# Side-chain swaps in a minibinder against a helix-turn-helix regulator

The target was a helix-turn-helix transcriptional regulator from Pseudomonadota.

Target sequence: MPIPVTPPRNHIRLALRTIRKACGLSQEAFALISSRTYVSTLERGLKSPTLNKIDELAEVMQIHPLTLLVLAYAEPGHLDECQKLMNQVTSELSRLTITD

Starting binder sequence: PSEALREVIEFLREMARRVKEPAYKRAFRVQAEVLPEYAEEVEGVAEEARRIAREALRRAGGGDEEVLGEALRRIYRRLPKEVRRRLIRRLRQ

The two are predicted to dock like this:
């Protein structure tokens, strides 16, 4: 029997749950931007959100979309890992000559 | 308020009574409560919102609440940012 699960490329499910709970929001608070079960499906790792959906999730949680994504790609539970990631992003943008 | 906006608000109120799914019931109620508070700001999208509501009522003839939920979300996406922020604040209560 093959192994049915590929390791995730990011921790979007954990990041979403973490921020949602920190904001004091139930999954029902997202009814204005998603179907009835969408947030639950995301938090169980069964779907990947589009970029537009990331924007909408961030709107409900009243954060910048990058806050959600940084937490999704950083090692869980450590602000230092988020800072390292942000430093890497800044360095890469500078190297690619992206400006103002 | 315009006839289009009054029809949209009544649609939201009726759906809040009609739907059984708690998340939709609450979301429809909150949207119905907030839109009148921002009537001037939402007049610019009232005709489109009315079209969305009417289409949803036609499609949901058999009680398909996901069709109604889709209409709720489509109307939300048309609303000005200030109105959307107010809706979110009310849902968090």
């Amino acid at each position: 029997m093959p192994i049915p699960v590929t390791p995730p490329r990011n921790h979007i499910r954990l990041a979403l749950r973490t921020i949602r709970k920190a904001c004091g929001l139930s999954q029902e608070a997202f009814a204005l931007i998603s179907s009835r079960t969408y947030v639950s499906t995301l938090e169980r790792g069964l779907k990947s959100p589009t970029l537009n959906k990331i924007d909408e999730l961030a709107e409900v949680m009243q954060i910048h979309p990058l806050t959600l994504l940084v937490l999704a790609y950083a090692e869980p539970g450590h602000l230092d890992e988020c800072q390292k990631l942000m430093n890497q992003v800044t360095s890469e943008l500078s190297r690619l000559t992206i400006t103002d | 308020p315009s006839e289009a906006l009054r029809e949209v608000i009544e649609f939201l109120r009726e759906m809040a009574r009609r739907v059984k799914e708690p998340a939709y019931k609450r979301a429809f109620r909150v949207q119905a409560e907030v839109l009148p508070e921002y009537a001037e700001e939402v007049e610019g999208v009232a005709e489109e919102a009315r079209r969305i509501a009417r289409e949803a009522l036609r499609r949901a003839g058999g009680g398909d609440e996901e069709v109604l939920g889709e209409a709720l979300r489509r109307i939300y996406r048309r609303l000005p940012k200030e109105v959307r922020r107010r809706l979110i604040r009310r849902l968090r209560q």

All structures and outcomes described here were computed, not measured in experiments.

## Trial 1

The starting binder received arginine in place of Tyr38 and methionine in place of Arg85. Neither old residue had steady contact with the target. As a result of these swaps, predicted affinity increased, and the variant became the current lead.

Met85 lay against the target's Glu59, Arg38 made no lasting contact, and the binder's Leu72 left the target's Leu32. Methionine may have helped by covering the nonpolar stem of the glutamate, but neither swap was tested alone.

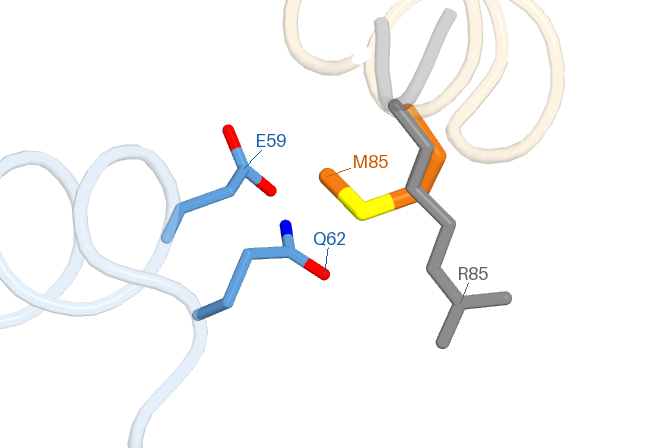
Methionine (orange) in place of Arg85 (gray), with the target's Glu59 and Gln62 in blue. Dashes in these pictures mark polar contacts in a single prediction; the text counts only contacts that most of the models share.

## Trial 2

Valine went in place of Tyr76, a helix 4 residue that rested on the target's Leu32 and Ile33 and hydrogen-bonded to its Glu59. The bottom line was poorer predicted binding, and the current lead stayed.

Val76 reached only Leu32. The short, branched side chain probably covered this hydrophobic patch less well than an aromatic ring.

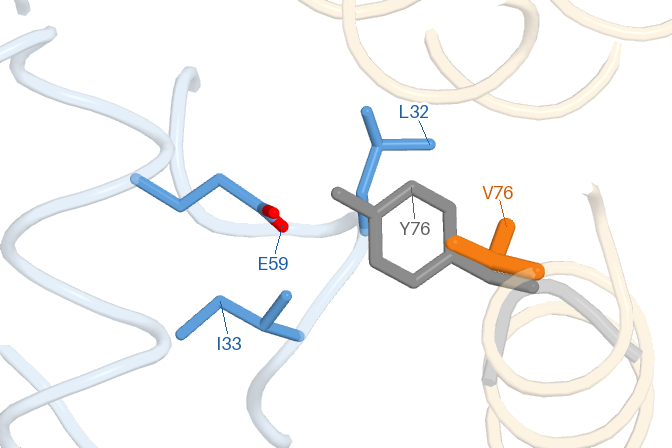
Valine in place of Tyr76, with the target's Leu32, Ile33 and Glu59.

## Trial 3

Glutamine went in place of Tyr24, which hydrogen-bonded from helix 2 to the backbone of the target's Arg36. By the model's reckoning, this variant bound more strongly than the current lead, and it took over.

Gln24 had no steady partner, though the binder's Ala27 now met the target's Ala31. The binder's Glu66 lost a salt bridge to the target's Arg36, and its Arg73 lost a backbone hydrogen bond to the target's Ser34 and contact with Ser35. These changes did not readily explain the gain.

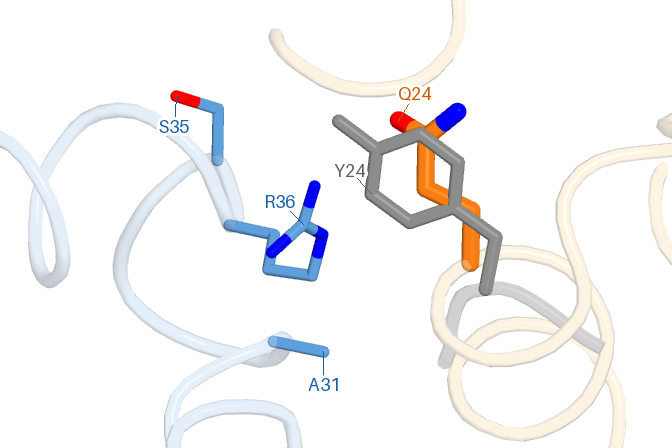
Glutamine in place of Tyr24, with the target's Ala31, Ser35 and Arg36.

## Trial 4

This trial put asparagine in place of Gln24, which had no steady contact, and phenylalanine in place of Tyr76, which touched the target's Leu32, Ile33 and Glu59. Modelled affinity appeared lower than the current lead's, so both swaps were dropped.

Phe76 kept the hydrophobic contacts but had no hydroxyl to offer Glu59. The binder's Glu21 gained a salt bridge to the target's Arg36, while its Ala27 left the target's Ala31. Either swap could have caused the decline.

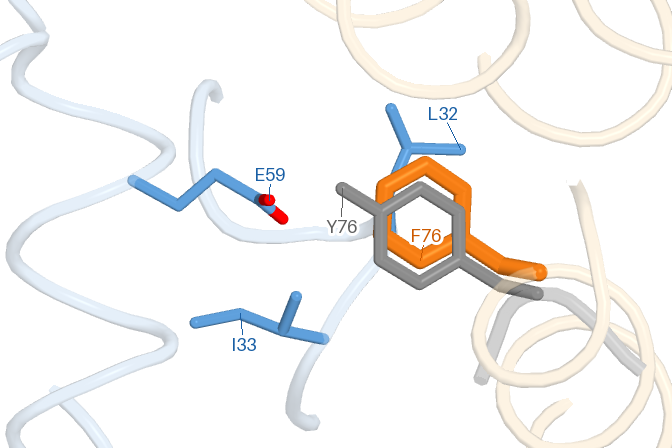
Phenylalanine in place of Tyr76, with the target's Leu32, Ile33 and Glu59.

## Trial 5

Helix 5 received arginine in place of Lys81, which had no stable partner, and asparagine in place of Arg84, which formed a salt bridge with the target's Glu59. As a result, predicted affinity fell sharply, and neither swap was kept.

Asn84 lost touch with the target, while Arg81 took up a bridge to Glu59. A positive charge supplied from another position apparently could not replace the combined packing and charge pairing of Arg84.

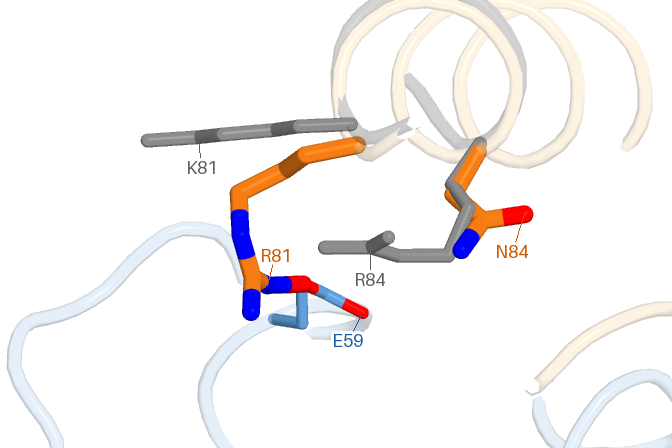
Asparagine in place of Arg84 and arginine in place of Lys81, with the target's Glu59.

## Trial 6

Tyrosine went in place of Arg73, which lay along the target's Leu32, Ile33 and Ser34, and glutamine in place of Leu87, which only grazed that Leu32. The upshot was poorer computed binding, leaving the current lead unchanged.

Tyr73 touched Ile33 and hydrogen-bonded to the target's Glu56, while Gln87 settled against Leu32. The binder's Arg77 lost its salt bridge to Glu56, which may have outweighed the new contacts.

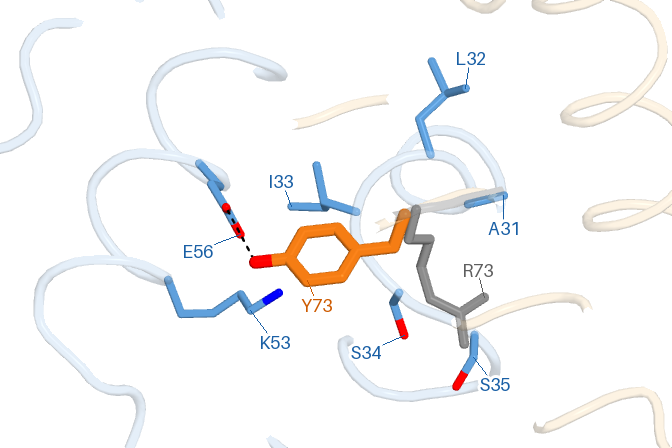
Tyrosine in place of Arg73, with the target's Ala31 to Ser35, Lys53 and Glu56.

## Trial 7

Tyrosine was tried in place of both Arg73 and Arg77. The former lay on the target's loop from Leu32 to Ser34. The latter bonded to the backbone of the target's Ile33 and paired with its Glu56, close to its positively charged Lys53. The model rated this variant a weaker binder than the current lead, and it was set aside.

Tyr73 kept the loop contacts and added backbone hydrogen bonds to the target's Ser34 and Ser35. Tyr77 bonded to the target's Asn52 and touched Glu56. These neutral bonds seemingly did not repay the lost salt bridge.

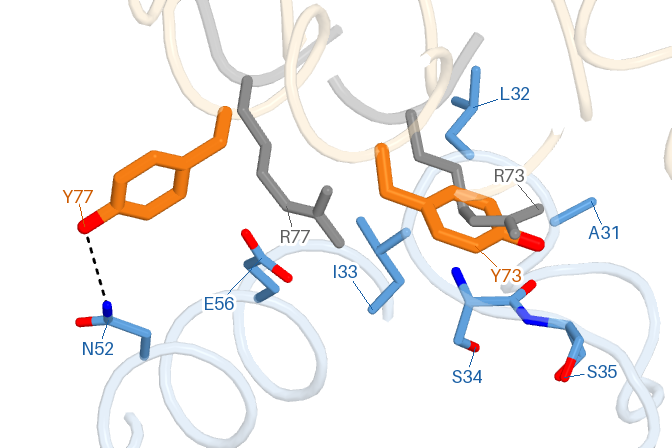
Tyrosines in place of Arg73 and Arg77, with the target's Ala31 to Ser35, Asn52 and Glu56.

## Trial 8

Phenylalanine went in place of Arg77, the partner of the target's Glu56, and histidine in place of Leu87, at the edge of the target's Leu32. Predicted affinity came out far below that of the current lead, which stayed.

Phe77 lay against the target's Ile33 and Glu56, and His87 against Leu32. The binder's Arg73 took over the Glu56 bridge but let go of the target's Leu32 and Ser34, suggesting that one arginine could not do both jobs.

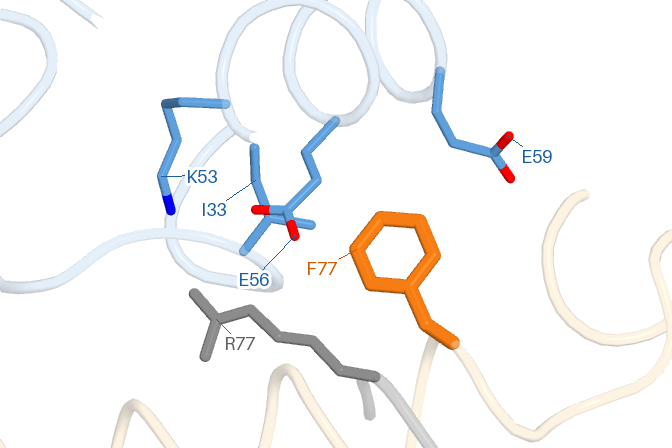
Phenylalanine in place of Arg77, with the target's Ile33, Lys53, Glu56 and Glu59.

## Trial 9

The swaps were tyrosine in place of Arg84, which bridged to the target's Glu59, and threonine in place of Ile88, which sat on the target's Glu59 and Val60. As a result, computed affinity dropped steeply, and both were discarded.

The binder could not be placed reliably on the target, so no new contacts could be read. Removing a salt bridge while shrinking a hydrophobic side chain was a plausible cause.

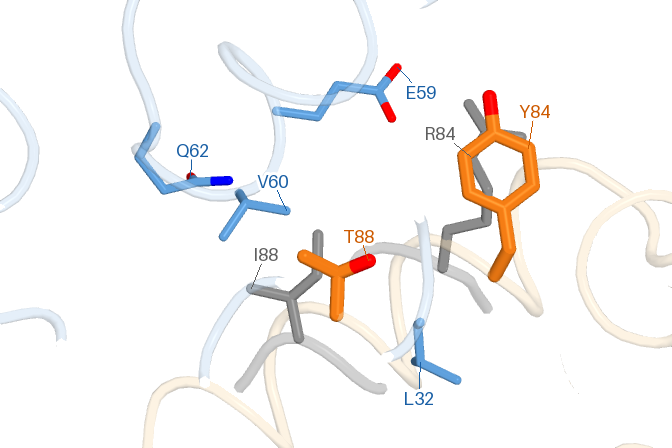
Threonine in place of Ile88 and tyrosine in place of Arg84, with the target's Leu32, Glu59, Val60 and Gln62.

## Trial 10

Asparagine went in place of Tyr76 and aspartate in place of Arg84. Both old residues engaged the target's Glu59, and the tyrosine also covered its Leu32 and Ile33. The verdict was much poorer predicted binding, so the current lead stood.

No trustworthy arrangement of the complex emerged. On chemical grounds, aspartate may have repelled Glu59 while asparagine left the hydrophobic patch uncovered.

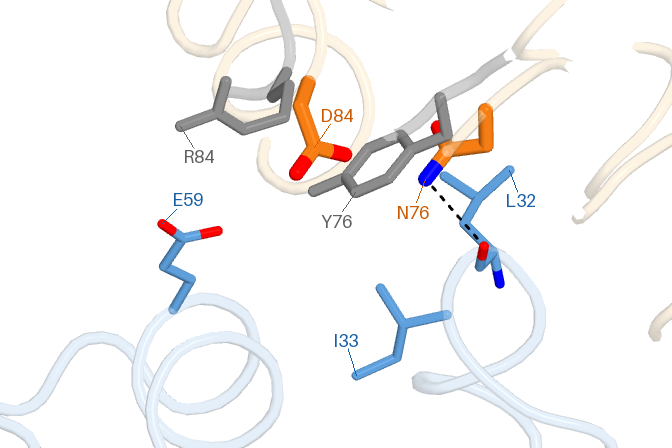
Asparagine in place of Tyr76 and aspartate in place of Arg84, with the target's Leu32, Ile33 and Glu59.

## Trial 11

This trial put tyrosine in place of Ile88, which touched the target's Glu59 and Val60, and leucine in place of Arg92, which leaned on the target's Leu25. By the model's estimate, the variant bound far more weakly than the current lead, and it was dropped.

Tyr88 left Glu59, kept Val60 and met the target's Leu32, bonding to its backbone. Leu92 touched the target's Leu25 and Ala29. The contacts did not explain so large a loss, though the ring may have been too bulky.

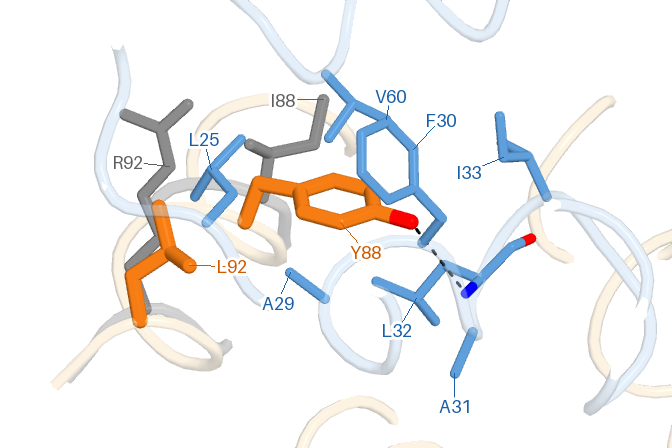
Tyrosine in place of Ile88 and leucine in place of Arg92, with target residues including Leu25, Ala29, Leu32 and Val60.

## Trial 12

Isoleucine went in place of Ala27, which touched the target's Ala31, and asparagine in place of Arg92, which touched the target's Leu25. Computed affinity seemed far lower than the current lead's, and neither swap was retained.

Both contacts survived, and Ile27 also reached the target's Leu32. Crowding at binder position 27 or shorter reach at 92 was conceivable, but the contacts gave no clear cause.

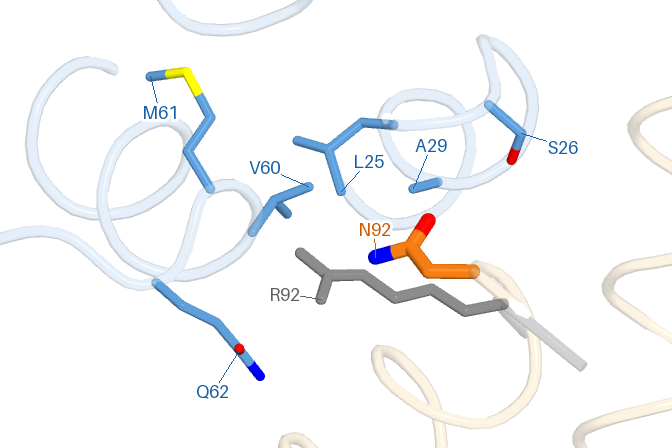
Asparagine in place of Arg92, with target residues including Leu25, Ala29, Val60 and Gln62.

## Trial 13

Leucine went in place of Gln31, a helix 2 residue that just brushed the target's Leu32. With this swap, predicted affinity roughly held, and the current lead was kept.

Leu31 was equally peripheral. The binder's Leu72 regained the target's Leu32, while its Ala27 lost the target's Ala31. Added hydrophobicity probably bought little at a position so lightly engaged.

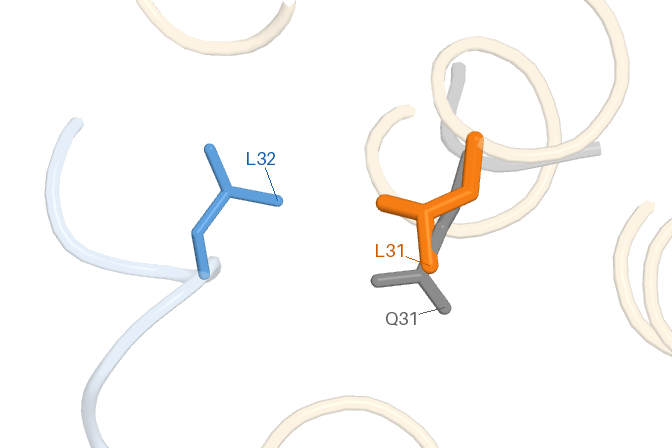
Leucine in place of Gln31, with the target's Leu32.

## Trial 14

The end of helix 5 received histidine in place of Leu91, which lay on the target's Ala29 and Leu32, and glutamine in place of Arg92, which lay on its Leu25. The bottom line was improved predicted binding, and this variant became the current lead.

Both new residues preserved those contacts, and Gln92 added a hydrogen bond to the backbone of the target's Val60. That bond may have secured the helix end, although histidine's share could not be separated.

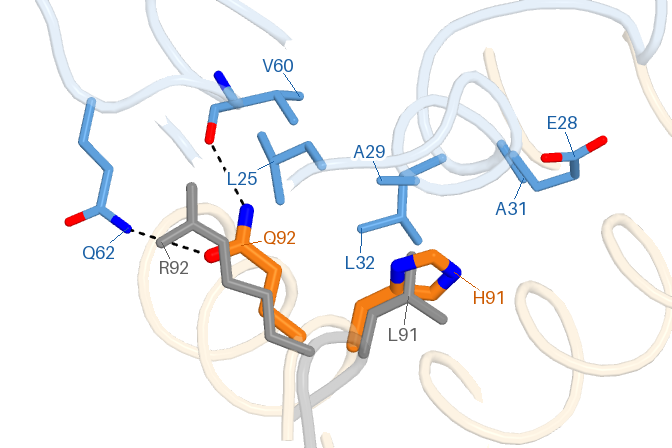
Histidine in place of Leu91 and glutamine in place of Arg92, with target residues including Leu25, Ala29, Leu32 and Val60.

## Trial 15

Valine went in place of Arg77, still paired with the target's Glu56, and phenylalanine in place of Ile88, still on the target's Glu59 and Val60. The model judged this a much weaker binder than the current lead, which remained.

The binding geometry was too uncertain to interpret. Valine could not have made the salt bridge, and phenylalanine may have fitted poorly into isoleucine's space.

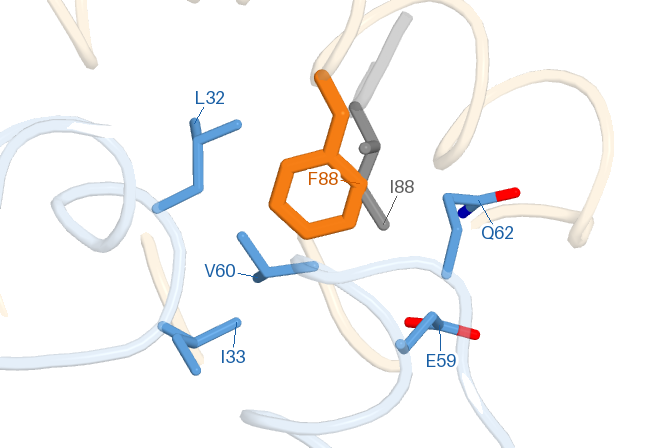
Phenylalanine in place of Ile88, with the target's Leu32, Ile33, Glu59, Val60 and Gln62.

## Trial 16

Phenylalanine went in place of Tyr76, which contacted the target's Leu32, Ile33 and Glu59, and alanine in place of Leu87, which skimmed that Leu32. Modelled affinity looked about the same as the current lead's, and the swaps were not adopted.

Phe76 again kept the hydrophobic contacts without the Glu59 hydrogen bond. Ala87 stayed marginal, and the binder's Ala27 gained contact with Leu32. The ring therefore seemed to matter more than its hydroxyl, unless the second swap masked a cost.

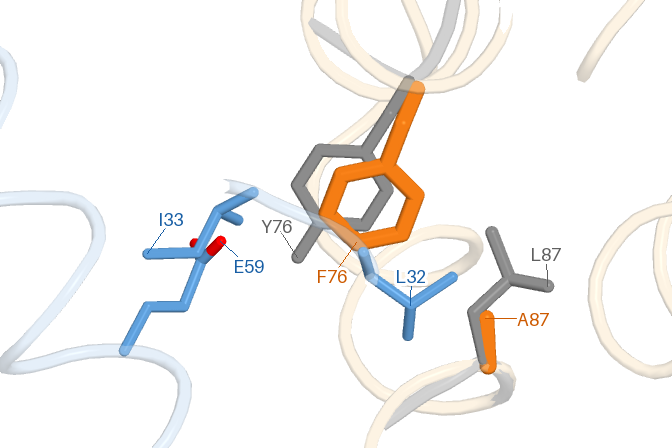
Phenylalanine in place of Tyr76 and alanine in place of Leu87, with the target's Leu32, Ile33 and Glu59.

## Trial 17

Asparagine went in place of Arg77, which bridged to the target's Glu56, and glutamate in place of Gln92, which engaged the target's Leu25 and Val60 backbone. As a result, predicted affinity decreased greatly, and the current lead stayed.

Asn77 made only a hydrogen bond to Glu56, and Glu92 hardly reached the target. Both probably hurt, since asparagine lacks a charge and glutamate cannot donate a hydrogen bond as glutamine's amide can.

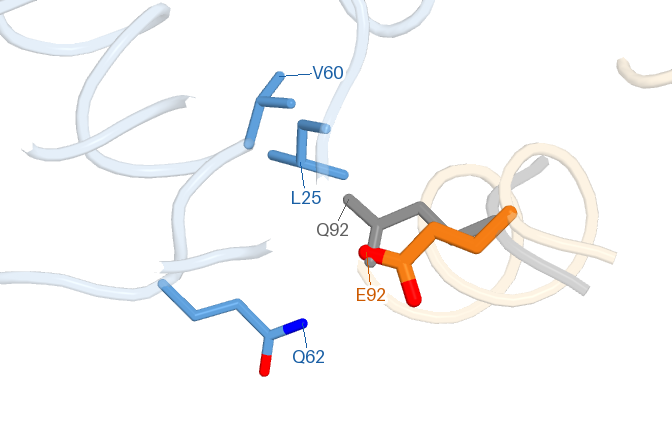
Glutamate in place of Gln92, with the target's Leu25, Val60 and Gln62.

## Trial 18

Histidine went in place of Arg77, the partner of the target's Glu56, and leucine in place of Ile88, the neighbor of its Glu59 and Val60. The net result was poorer computed binding, and neither swap was kept.

Leu88 reproduced isoleucine's contacts, whereas His77 offered Glu56 a hydrogen bond without a salt bridge. Histidine is shorter than arginine and mostly neutral, which made it the likelier cause.

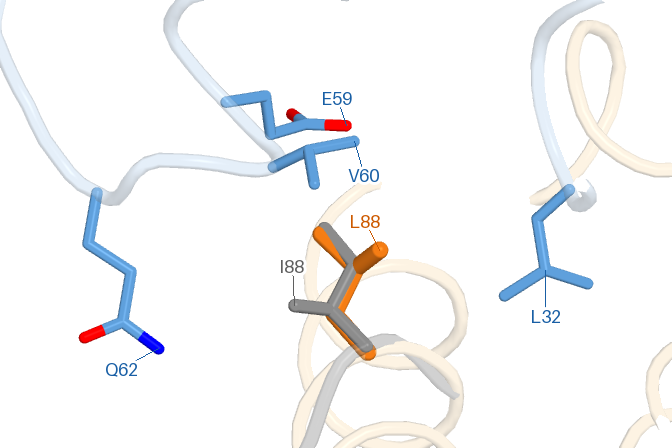
Leucine in place of Ile88, with the target's Leu32, Glu59, Val60 and Gln62.

## The final design

The best design came from trial 14 and was predicted to bind far better than the start. It carried Gln24, Arg38, Met85, His91 and Gln92. In its confidently modelled interface, Gln24 hydrogen-bonded to the backbone of the target's Ala31 and Ser34, contacts not seen when that swap was first made.

Final binder sequence: PSEALREVIEFLREMARRVKEPAQKRAFRVQAEVLPERAEEVEGVAEEARRIAREALRRAGGGDEEVLGEALRRIYRRLPKEVRMRLIRRHQQ

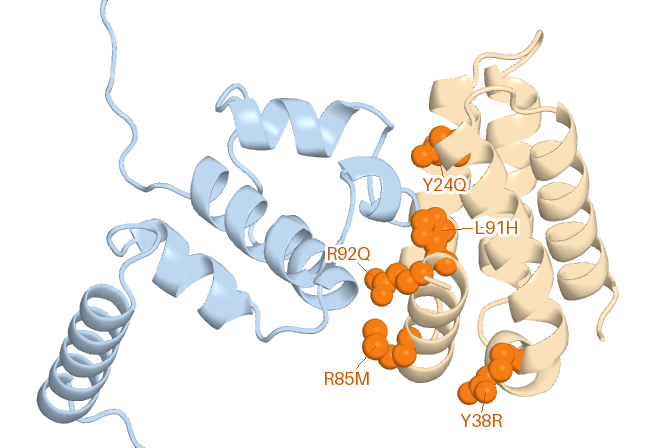
The final complex, with the target pale blue, the binder pale orange and side chains that differ from the start as orange spheres.

## What this target wants from a binder

The predictions favored arginines at binder positions 77 and 84, paired with the target's Glu56 and Glu59. Every variant lacking either fared worse, though each carried a second swap. They also favored an aromatic ring at binder position 76 over the target's Leu32 and Ile33, with the binder's Arg73 lying along the same loop.

On helix 5, the preferred combination was methionine at 85 against the target's Glu59, an aliphatic side chain at 88 against its Val60, histidine at 91 over its Ala29 and Leu32, and glutamine at 92 bonding to its backbone. On helix 2, glutamine was preferred to tyrosine at 24. Binder positions 31 and 87 seemed peripheral.

The predictions argued against small residues at binder position 76 and neutral or acidic replacements for the bridging arginines. Less certainly, because the evidence came from paired swaps, they also disfavored isoleucine at 27, tyrosine at 73, aromatic rings or threonine at 88, and leucine, asparagine or glutamate at 92.